The binder covered a patch of a CBM11 domain-containing protein made mostly of loops, rich in glycine and alanine and carrying two tryptophans and a pair of cysteines. Nearby strands added a lysine, a glutamate and two leucines. All structures and effects on binding here were computed predictions, plausible guesses rather than measurements.

Target sequence: MIFPDWANADGAVGRIDNVRFVPGVGPIEIYADALAEGWFLWDCCGAATFGEVVDDEDHGNVIELSFGAGGTVTGLQATAGVDASATAGGTLEFEFKEVSPPPDGSQWHVKLESSGAATAVDILMTAGGNPTPNADWQSYSFDLDVEFDALDLSDLKLVLFFPDWANANGAVARIDNVRLVPSQ

Starting minibinder, 91 residues: MTEEEREEIREAFKKRYRGSFQYMLERKMDLEKIQAGFAAFKEKLTPEEREEFEKALEKAFKKYLEKGEGGSLDEFVDDLAEAVVEIFSKR

Backbone model:
């Protein structure tokens, strides 16, 4: 936190000398109660019923994703792309609840893409020791340098959440607090 | 089937599925994944129509791959839209 008045005066002269806080790089908030500016709900292929913002009893306004037959990926798009390179060494974090499961054997994924999928990384949501999605709200954290090491963070375009391709029919998930957190 | 009806089917199919094909082709999905991605559409088809659609998709995909960097999403979508028109013209 920066205090604005280091030069007060005084004095000084000396210099206590002015204590100056330089703000660190903060998280890139993608969704917290609402989509961040420049981010939109998106699906590739129309096999989802659509993402929407709904009121969750425990989390307030959240994203809800619903999946039909066929193949799709769905989630959040930054239409202009986002330079997230300052978050290198940090984490992708979100909260996730499985309202309705995908078909037996289908597993949830999280995927990040740069523009035009110049780089793209698709992992199971259980990667990095994260929990298996279930009917409770759970927190997820992925090391960007480990689980997403091949991703070009300078041009982040998509953050996607989906079950196995074309094996998602009937799945419903709720997602909240999506962010990239720089290393501390 | 009238030419007007053929155009309506062609345009409806292209409007509905162009984005899907764009995503799948840009990410270099293999034929098996592309075929599976259309399960909802295929459920609307008879078994014979389904087989015809699957063959058309395979043919269009091979043509797209053979052109390499010259492959065109618009040509791929056009090829499939014509196949869908031909399938429905036989009903």

The binder met this surface with its first two helices and the loop between them. Each mutant was made from the running best, initially the starting design, and its changes were kept only if the calculation favored it.

The first mutant changed lysine 33 to valine and alanine 39 to serine in helix 2. Lys33 had packed against target Trp165 and made a backbone hydrogen bond with it, while Ala39 grazed target Gly70. The calculation strongly disfavored the pair, and no reliable pose emerged. Short, branched valine may have suited both the helix and the tryptophan poorly.

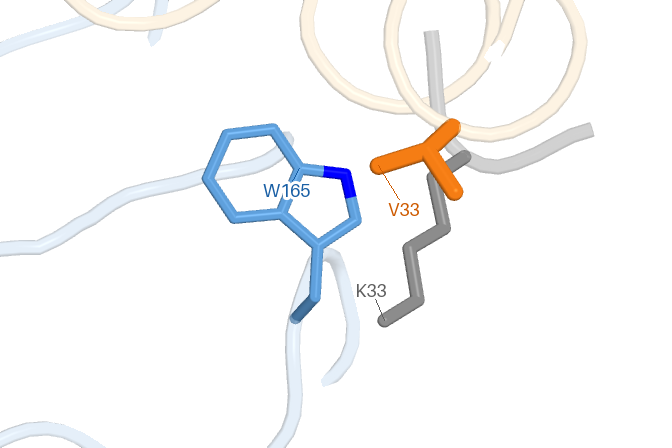
Lysine 33 to valine beside target Trp165, with the old side chain gray, the new orange and the target blue. Each close-up shows one of several predicted models, with close polar atoms joined by dashes; some don't hold up in repeat predictions, and the text doesn't count them.

Next came arginine 16 to tyrosine, tyrosine 23 to phenylalanine, methionine 29 to leucine and alanine 36 to valine. Arg16 had bonded to the backbone of target Cys45 and Gly46, and Tyr23 to target Lys111 and Glu113. Met29 lay against target Trp165, and Ala36 brushed target Gly71. Predicted binding diminished sharply. The complex was uncertain, perhaps partly because phenylalanine lacks tyrosine's hydrogen-bonding hydroxyl.

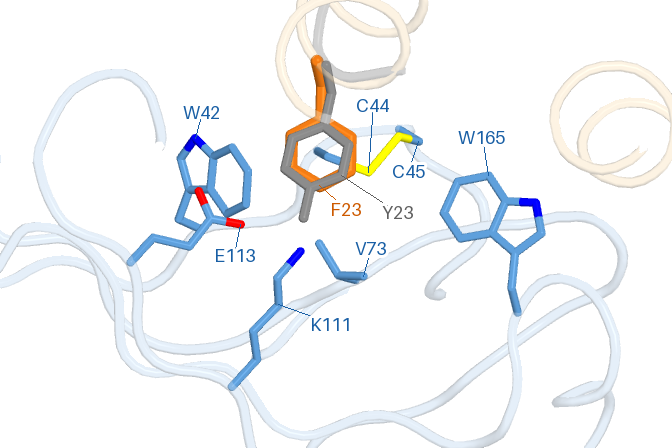
Tyrosine 23 to phenylalanine, overlaid on the earlier pose near target Lys111 and Glu113.

Arginine 16 to lysine and lysine 33 to glutamine revisited the contacts with target Cys45, Gly46 and Trp165, alongside phenylalanine 41 to leucine and arginine 50 to alanine, both off the interface. This mutant was heavily disfavored. Gln33 preserved the tryptophan contacts and Lys16 lost its hold, but no single cause could be isolated.

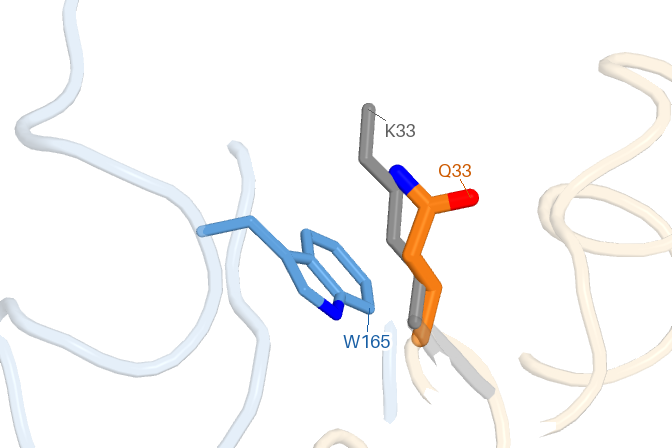
Lysine 33 to glutamine beside target Trp165.

Another mutant combined arginine 16 to leucine, tyrosine 23 to phenylalanine, glycine 37 to arginine and glutamate 43 to lysine. Gly37 had shared a backbone hydrogen bond with target Gly71, and Glu43 skimmed target Ala69. Binding was predicted to diminish greatly, with no dependable pose. Lost hydrogen bonds or crowding by Arg37 could have contributed.

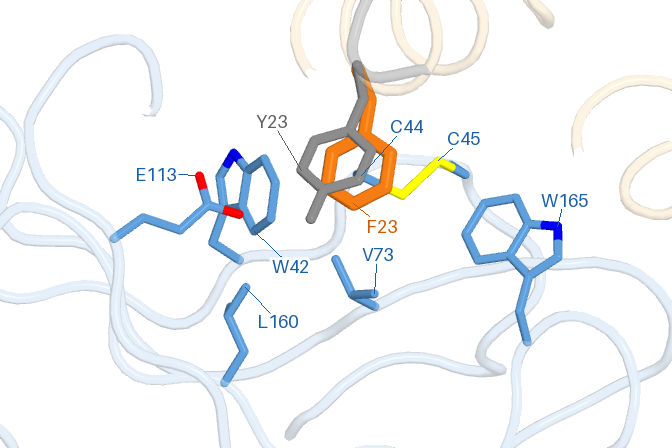
Tyrosine 23 to phenylalanine, overlaid on the earlier pose near target Trp42 and Val73.

Glycine 19 to alanine and methionine 29 to arginine altered a faint contact with target Cys44 and the connecting loop's packing against target Trp165. The calculation strongly disfavored them and could not place the binder securely. Charged arginine may have been a poor substitute for greasy methionine.

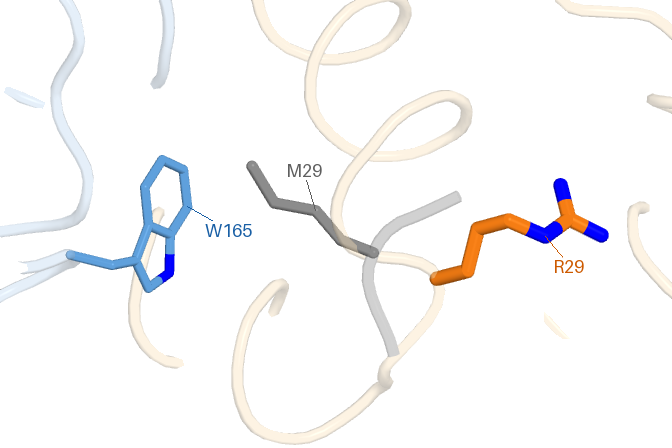
Methionine 29 to arginine beside target Trp165.

Arginine 27 to lysine came with lysine 33 to glutamate, beside target Trp165. Arg27 had formed a salt bridge with target Glu113 and rested on target Ala117, near the like charge of target Lys111. Predicted binding fell steeply. The salt bridge and tryptophan contacts survived, but the Ala117 packing and binder Arg16's bond to target Gly46 vanished. Arginine's longer, flatter shape may have mattered beyond its charge.

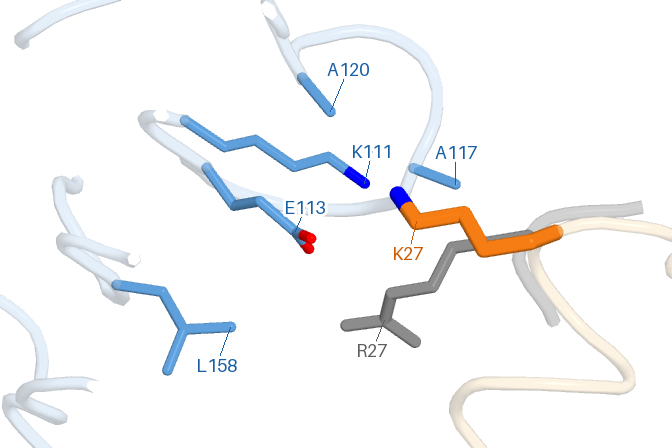
Arginine 27 to lysine near target Lys111, Glu113 and Ala117.

Serine 20 to tryptophan, glycine 37 to serine, alanine 39 to glycine and alanine 40 to glutamine followed. Ser20 had nestled against target Cys45 and bonded to its backbone, while the others lined target Ala69 to Gly71. The set was strongly disfavored. No convincing complex formed, possibly because tryptophan overfilled serine's space.

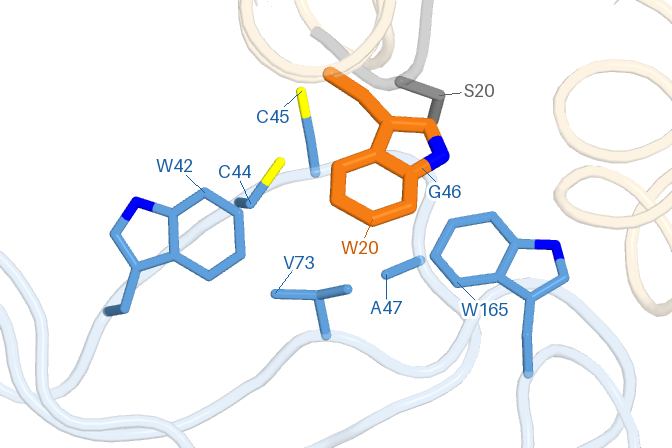
Serine 20 to tryptophan near target Trp42, Cys44 and Cys45.

Glycine 19 to threonine joined glutamine 35 to lysine, lysine 44 to glutamate and valine 85 to alanine. Only Gly19 had reached the target, lightly, at Cys44. These changes were predicted to diminish binding. Thr19 kept that light touch, so the contacts offered no explanation.

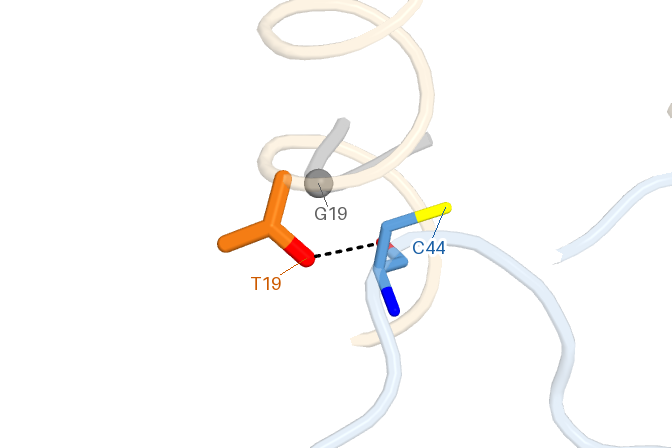
Glycine 19 to threonine beside target Cys44.

Methionine 24 to valine replaced a helix 1 residue lying against target Trp165, and alanine 39 to serine one grazing target Gly70. The calculation disfavored this by a wide margin, leaving the pose unresolved. Valine may have been too short to reach the ring.

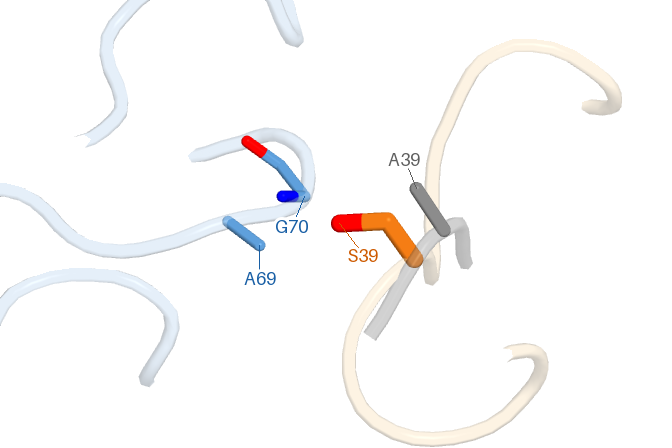
Alanine 39 to serine, overlaid on the earlier pose near target Ala69 and Gly70.

Lysine 33 to glutamine, at target Trp165, returned with phenylalanine 38 to methionine, which had no lasting target contact. The pair was predicted to boost binding and became the running best. Gln33 retained the tryptophan contacts while the interface shifted. Binder Ser20 moved its hydrogen bond to the backbone of target Cys44, Tyr23 traded packing on target Cys45 for Glu113, Met24 gained target Cys45, and Arg16 lost its bond to target Gly46. Helix repacking might explain this, though neither change was tested alone.

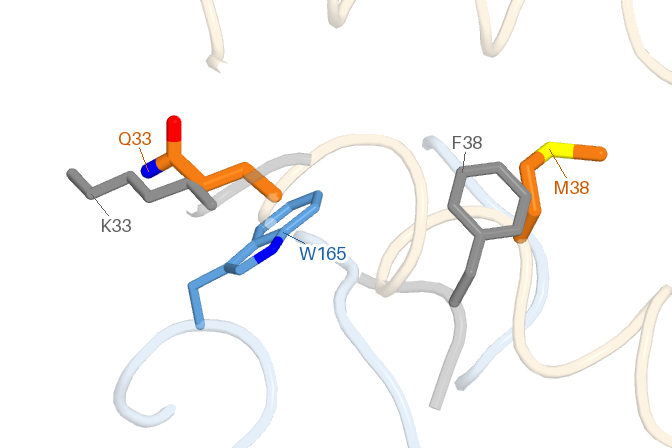
Lysine 33 to glutamine and phenylalanine 38 to methionine, with target Trp165.

Serine 20 to aspartate and tyrosine 23 to lysine came next. Both old residues had contacted target Cys44, and the tyrosine also leaned on target Trp42 and Val73. Predicted binding dropped sharply, without a trustworthy pose. Losing the ring and placing charges against a largely nonpolar patch were plausible costs.

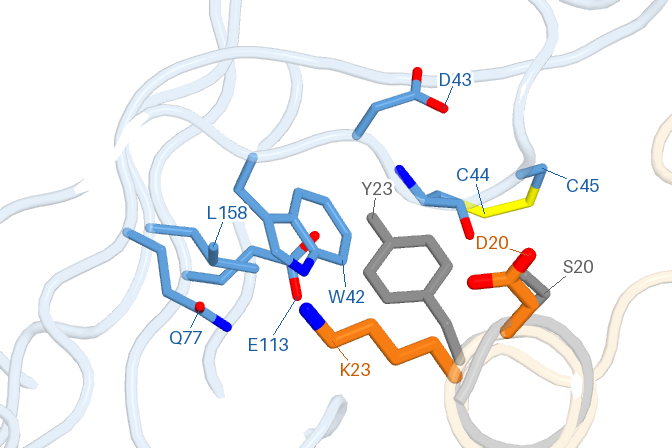
Tyrosine 23 to lysine and serine 20 to aspartate, overlaid on the earlier pose near target Trp42 and Cys44.

Methionine 24 to alanine was paired with glycine 37 to glutamine. Met24 had pressed against target Cys45 and Trp165, which Gly37 only brushed. The calculation strongly disfavored the result and left its placement uncertain. One change may have opened a gap while the other crowded the interface.

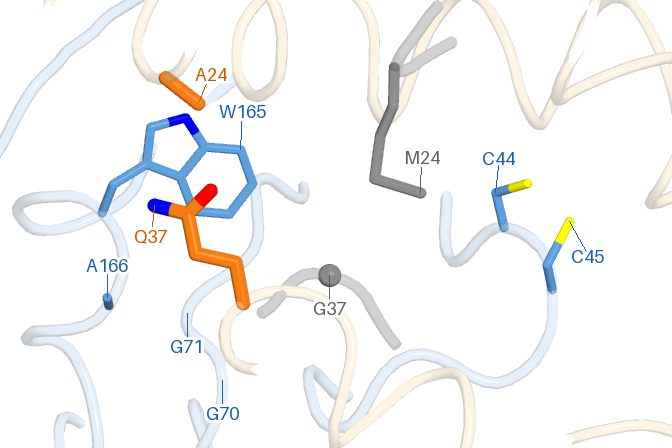
Glycine 37 to glutamine and methionine 24 to alanine near target Cys45, Gly71 and Trp165.

Serine 20 to phenylalanine, methionine 29 to histidine, glycine 37 to isoleucine and alanine 40 to tyrosine altered contacts with target Cys45, Trp165, Gly71 and Gly46, respectively. Binding was predicted to diminish greatly. No clear pose remained, perhaps because bulky groups at small positions held the helices off the target.

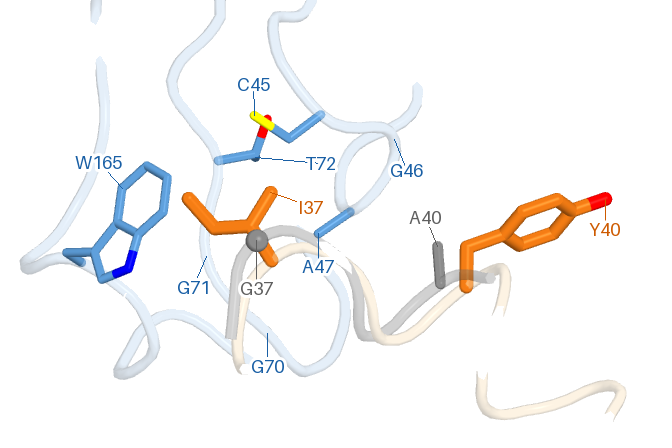
Alanine 40 to tyrosine and glycine 37 to isoleucine, overlaid on the earlier pose near target Gly46 and Gly71.

The next mutant carried methionine 24 to tryptophan, arginine 27 to leucine, glutamine 33 to methionine and alanine 40 to tyrosine. The old residues had touched target Trp165, Glu113 and Gly46, among others. It was heavily disfavored and could not be reliably positioned. Leucine's inability to form the salt bridge was one possible reason.

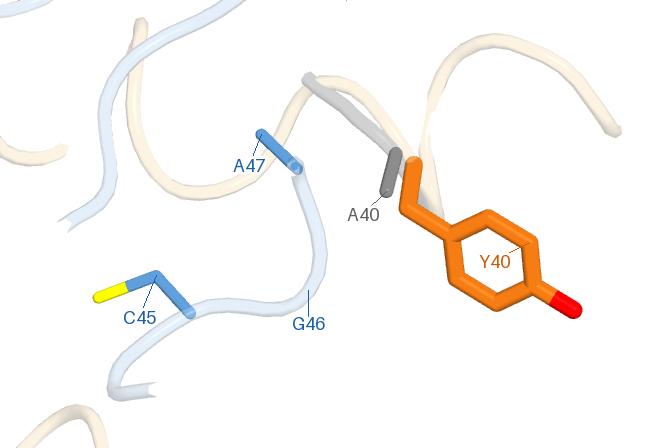
Alanine 40 to tyrosine, overlaid on the earlier pose near target Cys45, Gly46 and Ala47.

Arginine 16 to glutamate and alanine 36 to glutamine came with lysine replacing leucine 65 and glutamate replacing aspartate 74, both off the interface. By now Arg16 only grazed target Gly46, and Ala36 shared a backbone hydrogen bond with target Gly71. The calculation favored this mutant, making it the running best. Gln36 kept that bond, added one to target Trp165 and packed against target Ala166, while Glu16 made no stable contact. Glutamine's reach and polar tip probably helped, although it was not tested separately.

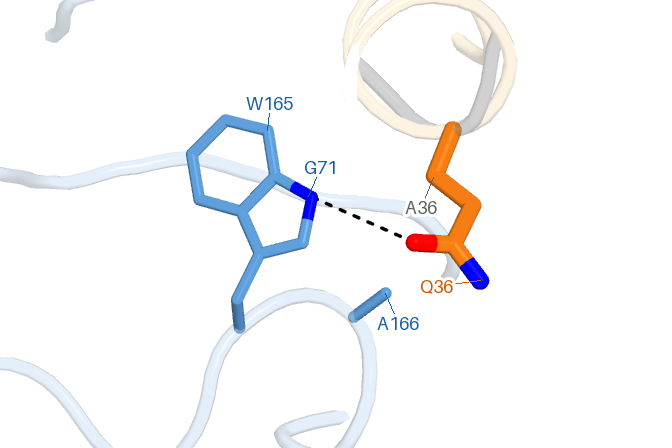
Alanine 36 to glutamine near target Gly71, Trp165 and Ala166.

Then came tyrosine 23 to lysine, glutamate 26 to leucine, arginine 27 to methionine and glycine 37 to alanine. Tyr23 and Arg27 had both engaged target Glu113, Gly37 skimmed target Gly71, and Glu26 had no steady partner. Predicted binding diminished steeply. The pose was unreliable, plausibly because Glu113 had lost both partners.

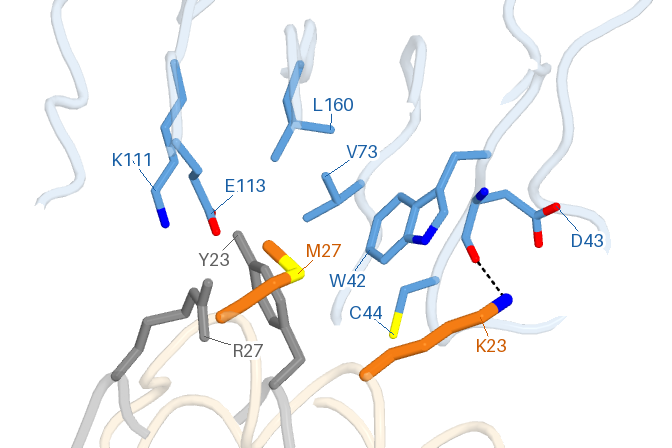
Tyrosine 23 to lysine and arginine 27 to methionine near target Trp42, Lys111 and Glu113.

Serine 20 to alanine, tyrosine 23 to methionine, methionine 29 to phenylalanine and alanine 39 to leucine changed residues touching target Cys44, Glu113, Trp165 and Gly70, respectively. The calculation strongly disfavored them and found no secure arrangement. Removing two hydrogen-bonding hydroxyls may have loosened helix 1's grip.

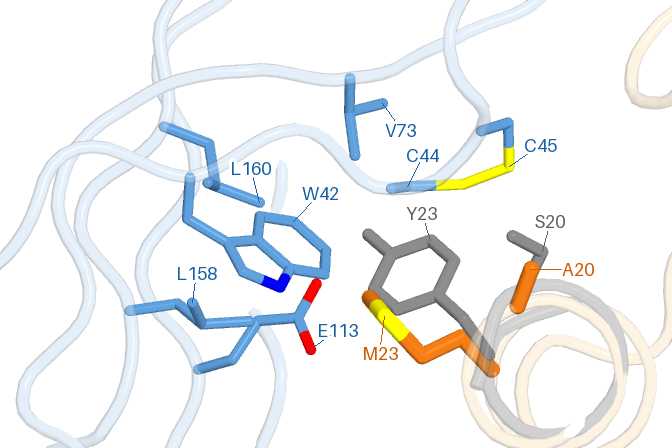
Tyrosine 23 to methionine and serine 20 to alanine, overlaid on the earlier pose near target Cys44 and Glu113.

Lysine 28 to proline, in the connecting loop, and glutamine 35 to tyrosine replaced residues without steady target contacts. Binding was predicted to diminish greatly. Neither newcomer engaged the target, yet binder Ser20 and Gln36 lost their hydrogen bonds to target Cys44 and Trp165, and Tyr23 its packing against target Glu113. Rigid proline may have shifted the flanking helices.

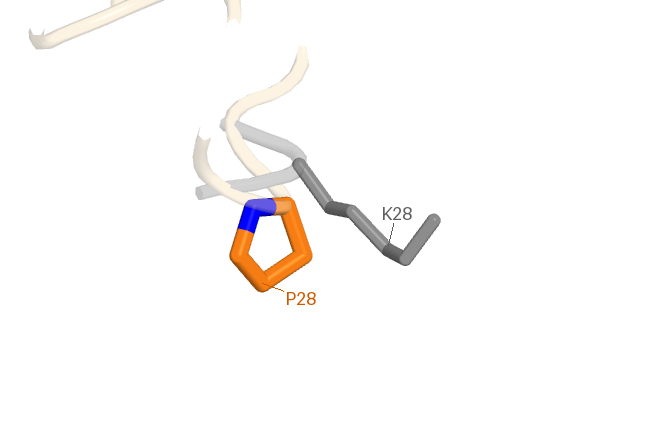
Lysine 28 to proline, with no target residue close enough to draw.

The best design overall carried Glu16, Gln33, Gln36, Met38, Lys65 and Glu74. The calculation strongly favored it over the start and predicted its interface with confidence.

Final sequence: MTEEEREEIREAFKKEYRGSFQYMLERKMDLEQIQQGMAAFKEKLTPEEREEFEKALEKAFKKYKEKGEGGSLEEFVDDLAEAVVEIFSKR

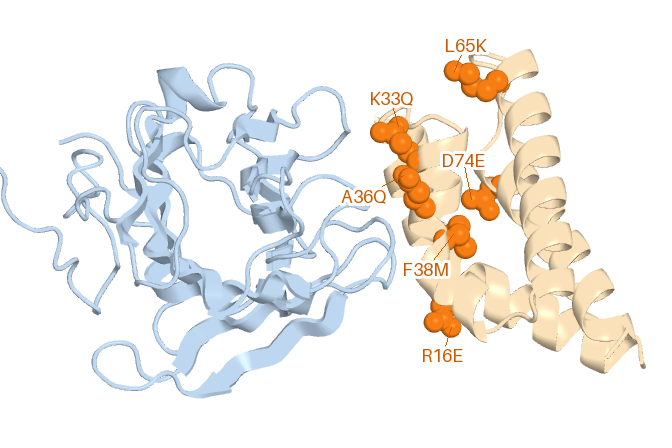
The final complex, with the target pale blue, the binder pale orange and changed side chains as orange spheres.

The predictions favored a binder that held two neighboring areas. On helix 1, small, polar Ser20 met the target's cysteines, Tyr23 offered a ring to target Trp42 and Val73 and a hydroxyl to target Lys111 and Glu113, and Arg27 paired with that same glutamate. Around target Trp165, the preferred binder residues were flexible, nonpolar Met24 and Met29, with Gln33 and Gln36 supplying packing and hydrogen bonds. Binder Arg16 proved dispensable in the improved design.

Mutants were disfavored when they put bulk at binder positions 20, 37 or 40, replaced Tyr23, Arg27 or either contacting methionine, or put proline in the connecting loop. Since changes always came in groups, these were patterns rather than isolated effects. Together they pointed to small residues where the helices passed the target's loop backbone, and long, adaptable ones around its Trp165.